# Nanobody replacements against a Streptomyces carrier domain-containing protein

Target sequence: MTVHQEPRSDTERLVAEIWQEVLGIDGVGAHDNFFELGGHSLLATQVANKIDLLTDVQIDLKFFFRNPTVADLARHLLDLLREES

Starting nanobody: QVQLVETGGGLVQAGGSLRLSCAASGRHARLYNKAWFRQAPGTEREFVALITIIGSEKYADSVKGRFVISRDNDKNMAYLQMNSLKSEDTAIYYCGAVHLKKRKGKVSAEDVQYWGQGTQVTVSS

Predicted complex (target, then binder):
Amino acid sequence: MTVHQEPRSDTERLVAEIWQEVLGIDGVGAHDNFFELGGHSLLATQVANKIDLLTDVQIDLKFFFRNPTVADLARHLLDLLREES
Amino acid sequence: QVQLVETGGGLVQAGGSLRLSCAASGRHARLYNKAWFRQAPGTEREFVALITIIGSEKYADSVKGRFVISRDNDKNMAYLQMNSLKSEDTAIYYCGAVHLKKRKGKVSAEDVQYWGQGTQVTVSS
Repeated sequence: MTVHQEPRSDTERLVAEIWQEVLGIDGVGAHDNFFELGGHSLLATQVANKIDLLTDVQIDLKFFFRNPTVADLARHLLDLLREES
Repeated sequence: QVQLVETGGGLVQAGGSLRLSCAASGRHARLYNKAWFRQAPGTEREFVALITIIGSEKYADSVKGRFVISRDNDKNMAYLQMNSLKSEDTAIYYCGAVHLKKRKGKVSAEDVQYWGQGTQVTVSS
């Protein structure tokens, strides 16, 4: 059972909006699954590329495929940003 | 698709301060880093300051310590606080929506996807 939840952090809001741009949809929640929303490997690459253009952080696509929610990806991005500081 | 509108320019005495604002609008307009560039007559646009969507800042050497860039992601605004102004700061100031390329050290006008119309800053001596 997927519980819809609004993105809670600035990073979750960023990731959700990137998904909305790439998938061409609105209303992406923190626990939505990228692939259930119509995502696939080419679109996942576009998400990773957009994050790189905005933050200089490259997201591992293997991680994304295994952890396909906004919240998971946002947590991973935050961890990577903290490692660089 | 993204529109940028600068405000806050004007005439100011040397040593004074001005604050520029850049309002962004359009679909997914917040999905850009924001930068300020400036252009004096007869010159190319030169980089002034950058702020990334996550809050990292970069400044041209000529303005470090005097200018402060900031942003408000909820309002889709970017700001440039300009202090200790000098006559050589006189220029048209442009807001730009920018994507970073491959961790390079300099931001150039070629990185800008969308430009604002510009706002004149004139510093009298």

The site on this Streptomyces carrier domain-containing protein comprised two main helical stretches, Asp10 to Glu21 and Lys50 to Thr55, plus helical Leu81 and loop residues Ile25, Asp26, Asp56 and Gln58. Residues belong to the nanobody unless marked as the target's, and numbering is sequential along each chain, not by an antibody scheme.

All structures and binding outcomes here are predictions, with no measurements behind them. Each mutant was built from and compared with the baseline, the best design up to that point.

## 1. Ile54 to Val

Ile54, in CDR2, packed against target Leu81. With Val there, predicted binding was essentially unchanged from the baseline. Val still reached Leu81, suggesting that the extra carbon was dispensable. The replacement was not kept.

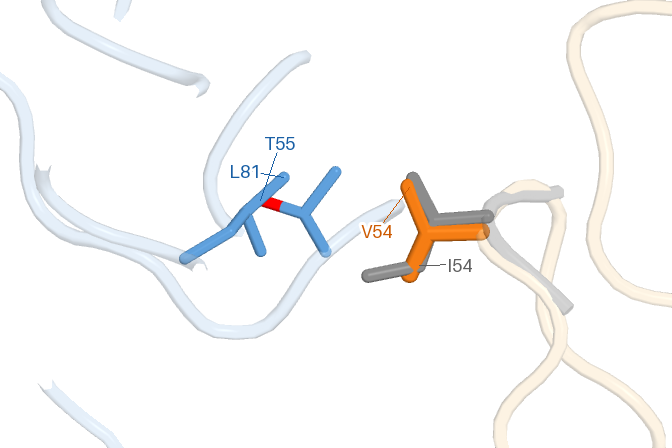
Ile54 to Val near target Thr55 and Leu81, with the old side chain gray, the new one orange and target residues blue. These views use one predicted model apiece and draw its polar contacts as dashes; the description keeps to bonds found in a majority of the models.

## 2. His28 to Arg and Ile53 to Val

His28, in CDR1, hydrogen-bonded to target Glu17 and lay against target Gln20 and Glu21. Ile53, in CDR2, touched target Leu14 and Leu54. The mutant's affinity was estimated to be lower than the baseline's.

Val53 kept both leucine contacts, but Arg28 touched only Glu21. Leu31 also lost target Ile18, and Arg103 lost target Asp56. The loosened CDR1 was a plausible cause, though neither replacement was isolated here.

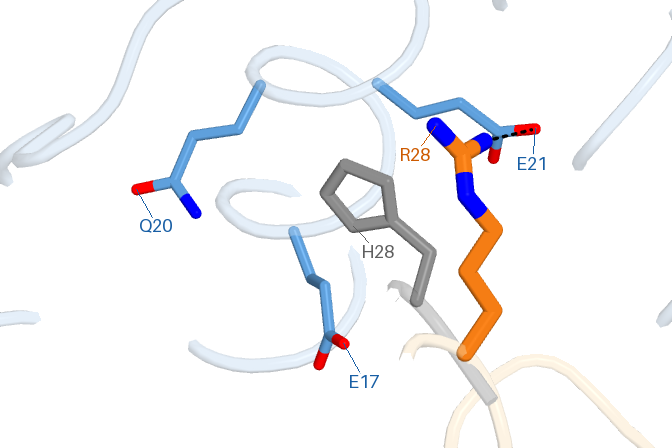
His28 to Arg near target Glu17, Gln20 and Glu21.

## 3. His28 to Arg and Arg30 to Thr

His28 and its CDR1 neighbor Arg30 both held target Glu17, by a hydrogen bond and a salt bridge respectively. Introducing Arg28 and Thr30 severely compromised predicted affinity. No reliable complex emerged, perhaps because both links to Glu17 were disturbed at once.

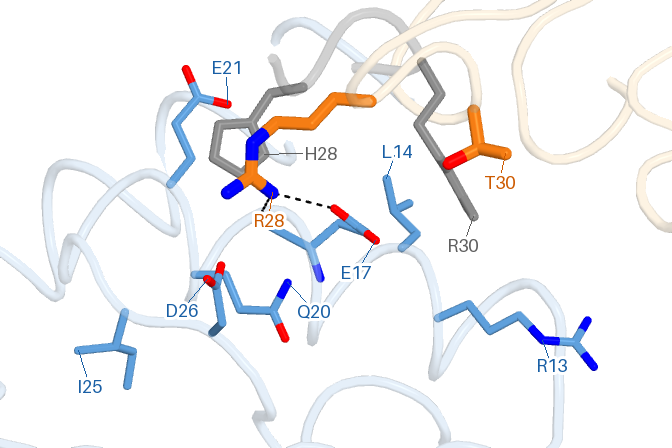
His28 to Arg and Arg30 to Thr near target Arg13, Glu17, Gln20 and Glu21.

## 4. His28 to Ala and Ile53 to Phe

Ala replaced His28 at target Glu17, and Phe replaced Ile53 against target Leu14 and Leu54. This mutant was predicted to be by far the weaker binder, and its placement was uncertain. Ala has no side-chain hydrogen bond to offer and Phe adds bulk, so either could have contributed.

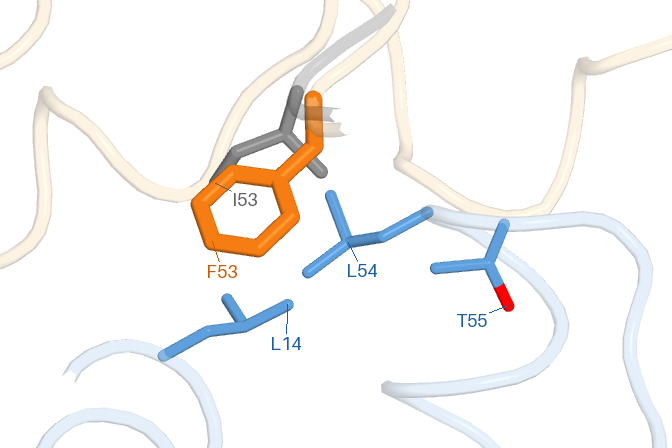
Ile53 to Phe, laid onto the baseline pose, near target Leu14, Leu54 and Thr55.

## 5. His28 to Lys and His99 to Glu

His28 bonded to target Glu17, while His99, in CDR3, hydrogen-bonded to target Lys50 and touched target Leu53. With Lys28 and Glu99, modelled binding was much worse, without a dependable pose. Both new charges looked complementary to nearby target residues, but that apparently could not make up for losing the two rings.

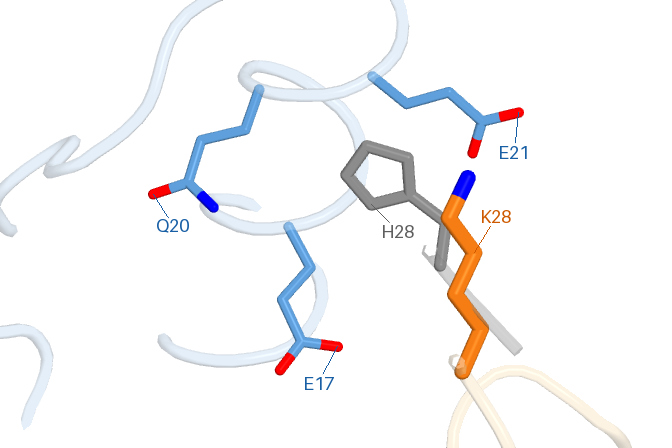
His28 to Lys near target Glu17, Gln20 and Glu21.

## 6. His28 to Tyr and Leu31 to Phe

His28 lay against target Glu17, Gln20 and Glu21, and Leu31, also in CDR1, nestled among target Glu17, Ile18, Glu21 and Lys50. With Tyr28 and Phe31, affinity was expected to decrease.

The pose shifted. Tyr28 took over Leu31's patch and hydrogen-bonded to Glu21, while Phe31 moved to target Arg13 and Leu14. Arg27 traded its salt bridge with target Asp26 for one with Glu17, which Arg30 lost. The two larger rings probably could not fit the original arrangement.

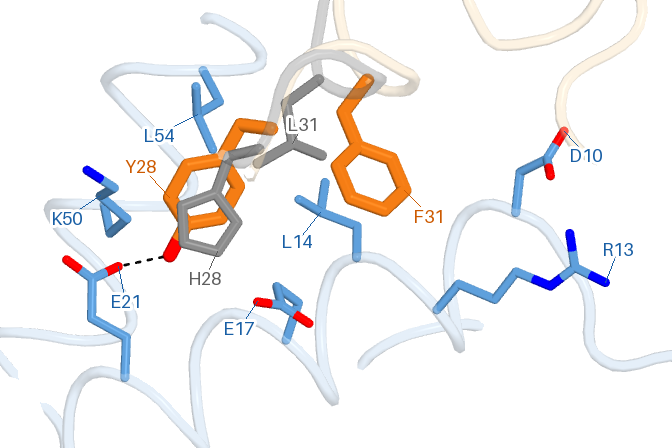
His28 to Tyr and Leu31 to Phe, with the old binder laid onto the new pose, near target Arg13, Leu14, Glu17 and Glu21.

## 7. Leu31 to Val

Leu31 touched target Glu17, Ile18, Glu21 and Lys50, spanning both helical stretches. With Val, predicted binding was greatly weakened, and no convincing pose remained. Val is shorter and branches nearer the backbone, so it probably could not fill the same space.

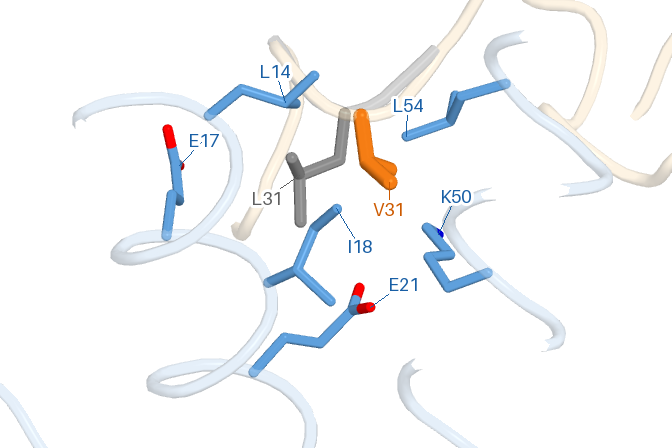
Leu31 to Val, laid onto the baseline pose, near target Glu17, Ile18, Glu21 and Lys50.

## 8. Arg30 to Lys and Leu100 to Pro

Arg30 formed a salt bridge with target Glu17, and Leu100, in CDR3, made a backbone-to-backbone hydrogen bond with target Leu53. The Lys30 and Pro100 mutant's estimated affinity was far below the baseline's, with no trustworthy placement. Pro lacks an amide hydrogen and constrains the backbone, while Lys keeps Arg's charge but not its geometry. Their effects could not be separated.

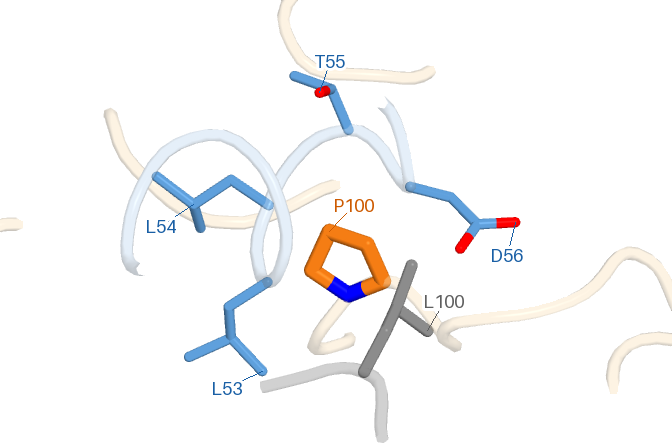
Leu100 to Pro near target Leu53, Leu54, Thr55 and Asp56.

## 9. Ile53 to Phe

Ile53 rested on target Leu14 and Leu54. Introduced alone, Phe sharply reduced predicted affinity and left the pose unresolved. The ring was probably too bulky for this hydrophobic patch, which could suffice to explain mutant 4.

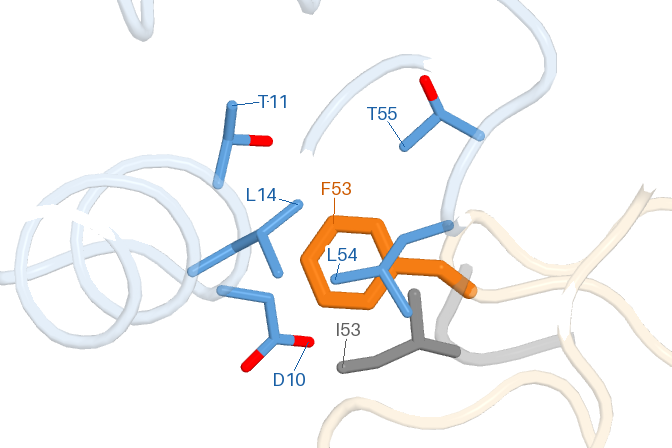
Ile53 to Phe near target Leu14, Leu54 and Thr55.

## 10. Ile53 to Val and Ile54 to Val

These adjacent isoleucines covered target Leu14, Leu54 and Leu81. With both shortened to Val, the mutant was the stronger predicted binder and became the baseline.

All three contacts survived, and Val54 also reached target Thr55. Smaller side chains may have let CDR2 settle closer. Val54 alone had been neutral and Val53 was never tested alone, so the gain was credited to the pair.

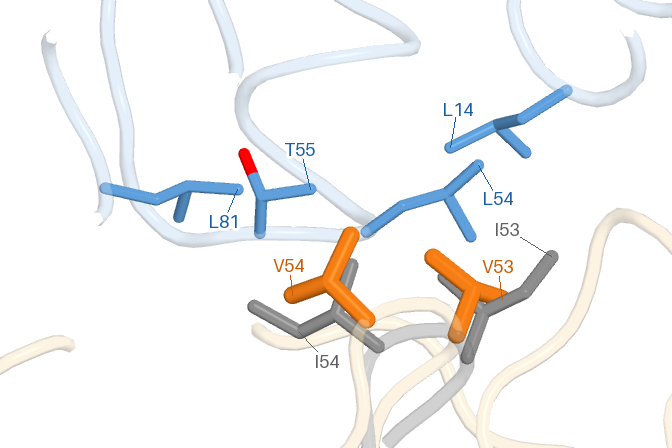
Ile53 to Val and Ile54 to Val near target Leu14, Leu54, Thr55 and Leu81.

## 11. Leu31 to Val

In the new baseline, Leu31 still touched target Glu17, Ile18, Glu21 and Lys50. With Val, computed binding was far worse, again without a credible pose. The apparent need for Leu's reach persisted despite the altered CDR2.

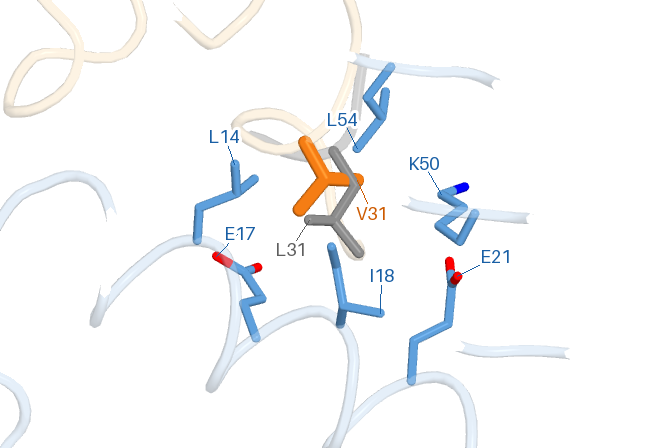
Leu31 to Val, laid onto the baseline pose, near target Glu17, Ile18, Glu21 and Lys50.

## 12. His99 to Tyr

His99 hydrogen-bonded to target Lys50 and touched target Leu53. With Tyr, affinity was expected to increase, and this mutant became the baseline.

Tyr99 kept the hydrogen bond and packed against target Lys50, Leu53 and Leu54. Leu100 also gained target Leu54, and Lys102 took over a salt bridge to target Asp52 from Arg103. The larger ring probably covered more hydrophobic surface while still providing a polar partner for Lys50.

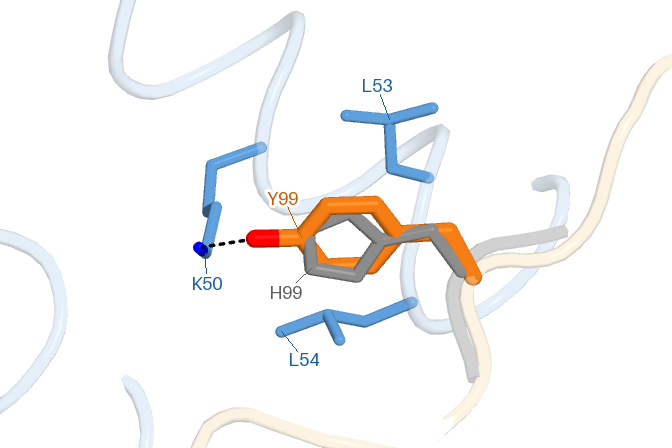
His99 to Tyr near target Lys50, Leu53 and Leu54.

## 13. His28 to Arg and Lys101 to Ser

His28 retained its hydrogen bond to target Glu17, whereas Lys101, in CDR3, had no lasting target contact. With Arg28 and Ser101, predicted binding was weakened. Arg28 formed a salt bridge with Glu17 and touched target Gln20 but lost target Glu21. Ser101 made no stable contact, making position 28 the likelier cause.

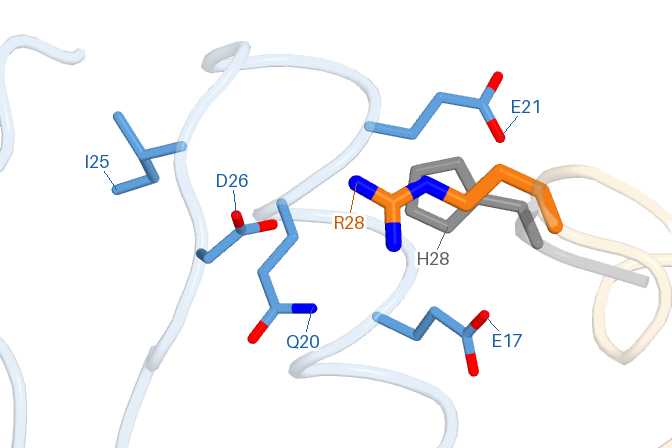
His28 to Arg near target Glu17, Gln20 and Glu21.

## 14. His28 to Arg

Here Arg alone replaced His28, which lay against target Glu17, Gln20 and Glu21. Estimated affinity was lower than the baseline's. Arg28 touched all three and formed salt bridges with target Glu17 and Asp26, so the contacts did not explain the loss. Exposed salt bridges may repay little of the cost of ordering a long side chain.

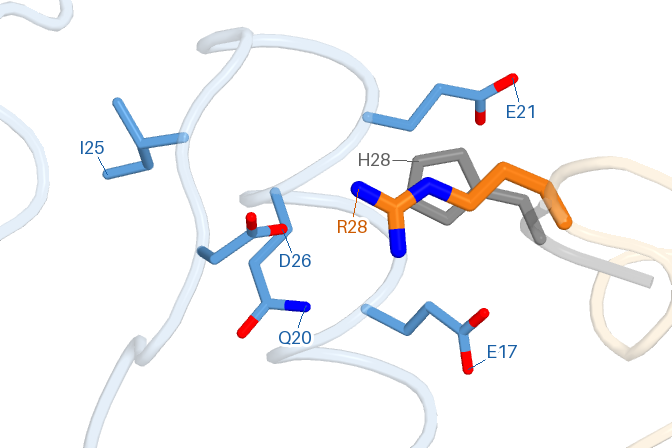
His28 to Arg near target Glu17, Gln20, Glu21 and Asp26.

## 15. Leu100 to Lys

Leu100 made its backbone hydrogen bond with target Leu53 and packed against target Leu54 and Thr55. Introducing Lys badly compromised predicted affinity.

Lys100 only packed against Leu53, without the hydrogen bond, and Leu31 lost target Lys50. New polar contacts, including Asp74 with target Arg13 and Tyr99 with target Glu21, did not compensate. A charged side chain probably suited this largely hydrophobic spot poorly.

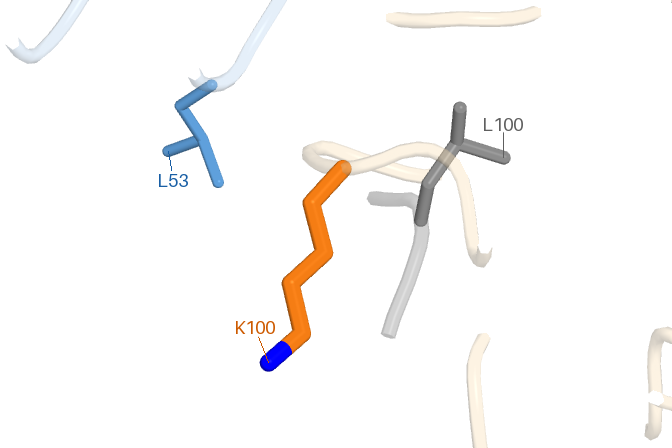
Leu100 to Lys, with the old binder laid onto the new pose, near target Leu53.

## 16. Lys101 to Ser

Lys101 had no persistent partner on the target. The Ser mutant was predicted to bind about as well as the baseline and was not kept. Ser likewise made no steady contact, supporting Arg28 as the liability in mutant 13.

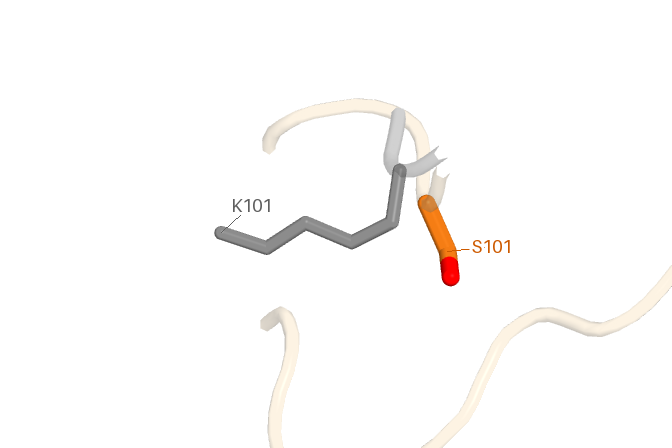
Lys101 to Ser, with no target residue close enough to draw.

## 17. His28 to Arg and Leu100 to Gly

His28 bonded to target Glu17, and Leu100 held target Leu53, Leu54 and Thr55. With Arg28 and Gly100, modelled binding was far worse.

Arg28 bonded to Glu17 and the backbone of target Gln20, but Gly100 only grazed Leu53 and Leu54. Leu31 lost target Ile18 and Glu21, while Asn73 and Asp74 gained target Asp10 and Arg13. The drop exceeded that with Arg28 alone, suggesting that Gly's missing side chain and flexibility added to the damage.

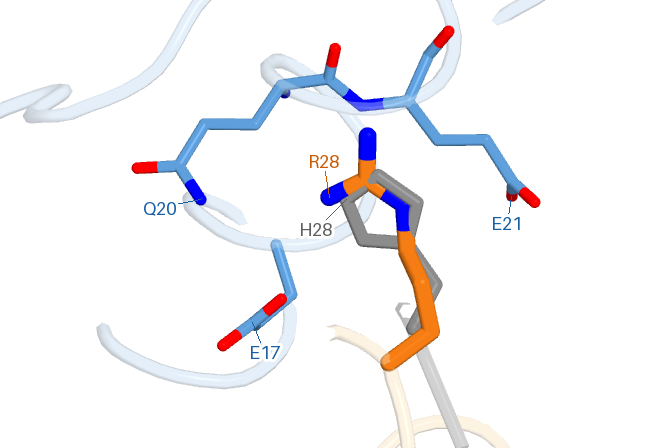
His28 to Arg near target Glu17, Gln20 and Glu21.

## 18. Arg30 to Thr

In this baseline, Arg30 hydrogen-bonded to the backbone of target Asp10 and packed against target Glu17, close to the like-charged target Arg13. With Thr, affinity was expected to fall steeply. Thr30 scarcely reached Glu17, so Arg's length and hydrogen bonding apparently outweighed any repulsion.

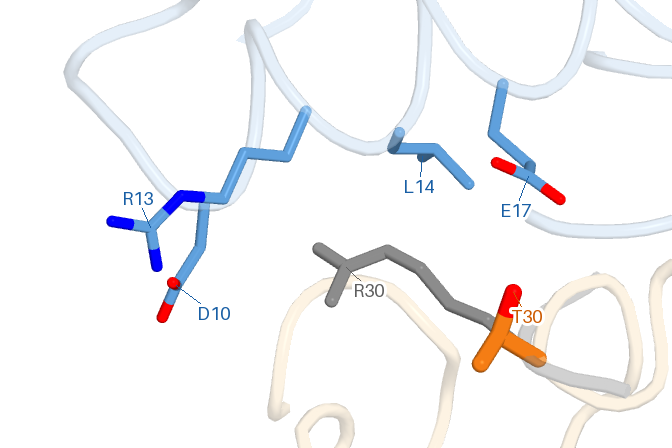
Arg30 to Thr near target Asp10, Arg13, Leu14 and Glu17.

## Final design and target preferences

Mutant 12 was the best overall, carrying Ile53 to Val, Ile54 to Val and His99 to Tyr. It was predicted to bind far better than the starting nanobody, with a confidently modelled interface.

Final sequence: QVQLVETGGGLVQAGGSLRLSCAASGRHARLYNKAWFRQAPGTEREFVALITVVGSEKYADSVKGRFVISRDNDKNMAYLQMNSLKSEDTAIYYCGAVYLKKRKGKVSAEDVQYWGQGTQVTVSS

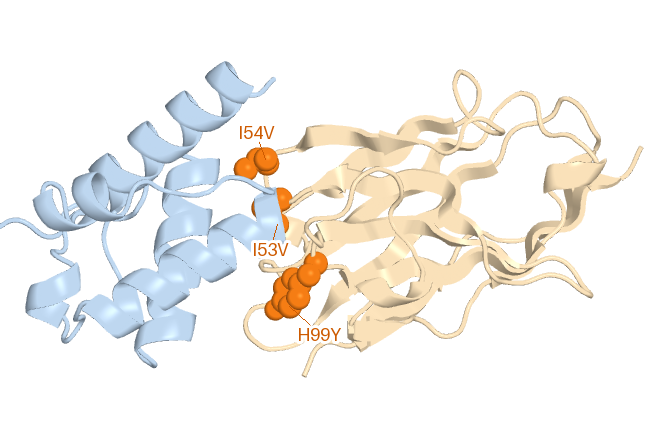
The final complex, with the target pale blue, the nanobody pale orange and the replaced side chains as orange spheres.

In CDR1, the predictions favored compact His28 at target Glu17, long Arg30 reaching target Asp10, and Leu31 between target Ile18 and Lys50. Arg27 at target Asp26 and Asn33 at the backbone of target Leu54 also made contacts but were never varied.

In CDR2, they favored small branched residues, Val53 and Val54 together, over target Leu14, Leu54, Thr55 and Leu81. In CDR3, they favored Tyr99, an aromatic able to hydrogen-bond to target Lys50, and hydrophobic Leu100 with its backbone bond to target Leu53. Position 101 tolerated Ser.

The predictions argued against shortening positions 30 or 31, placing Phe at 53, putting Lys at 100, or using Arg at 28 merely to match the acidic surface. Gly and Pro at 100 also fared poorly, though only in double mutants. Overall, close fit appeared to matter more than additional salt bridges.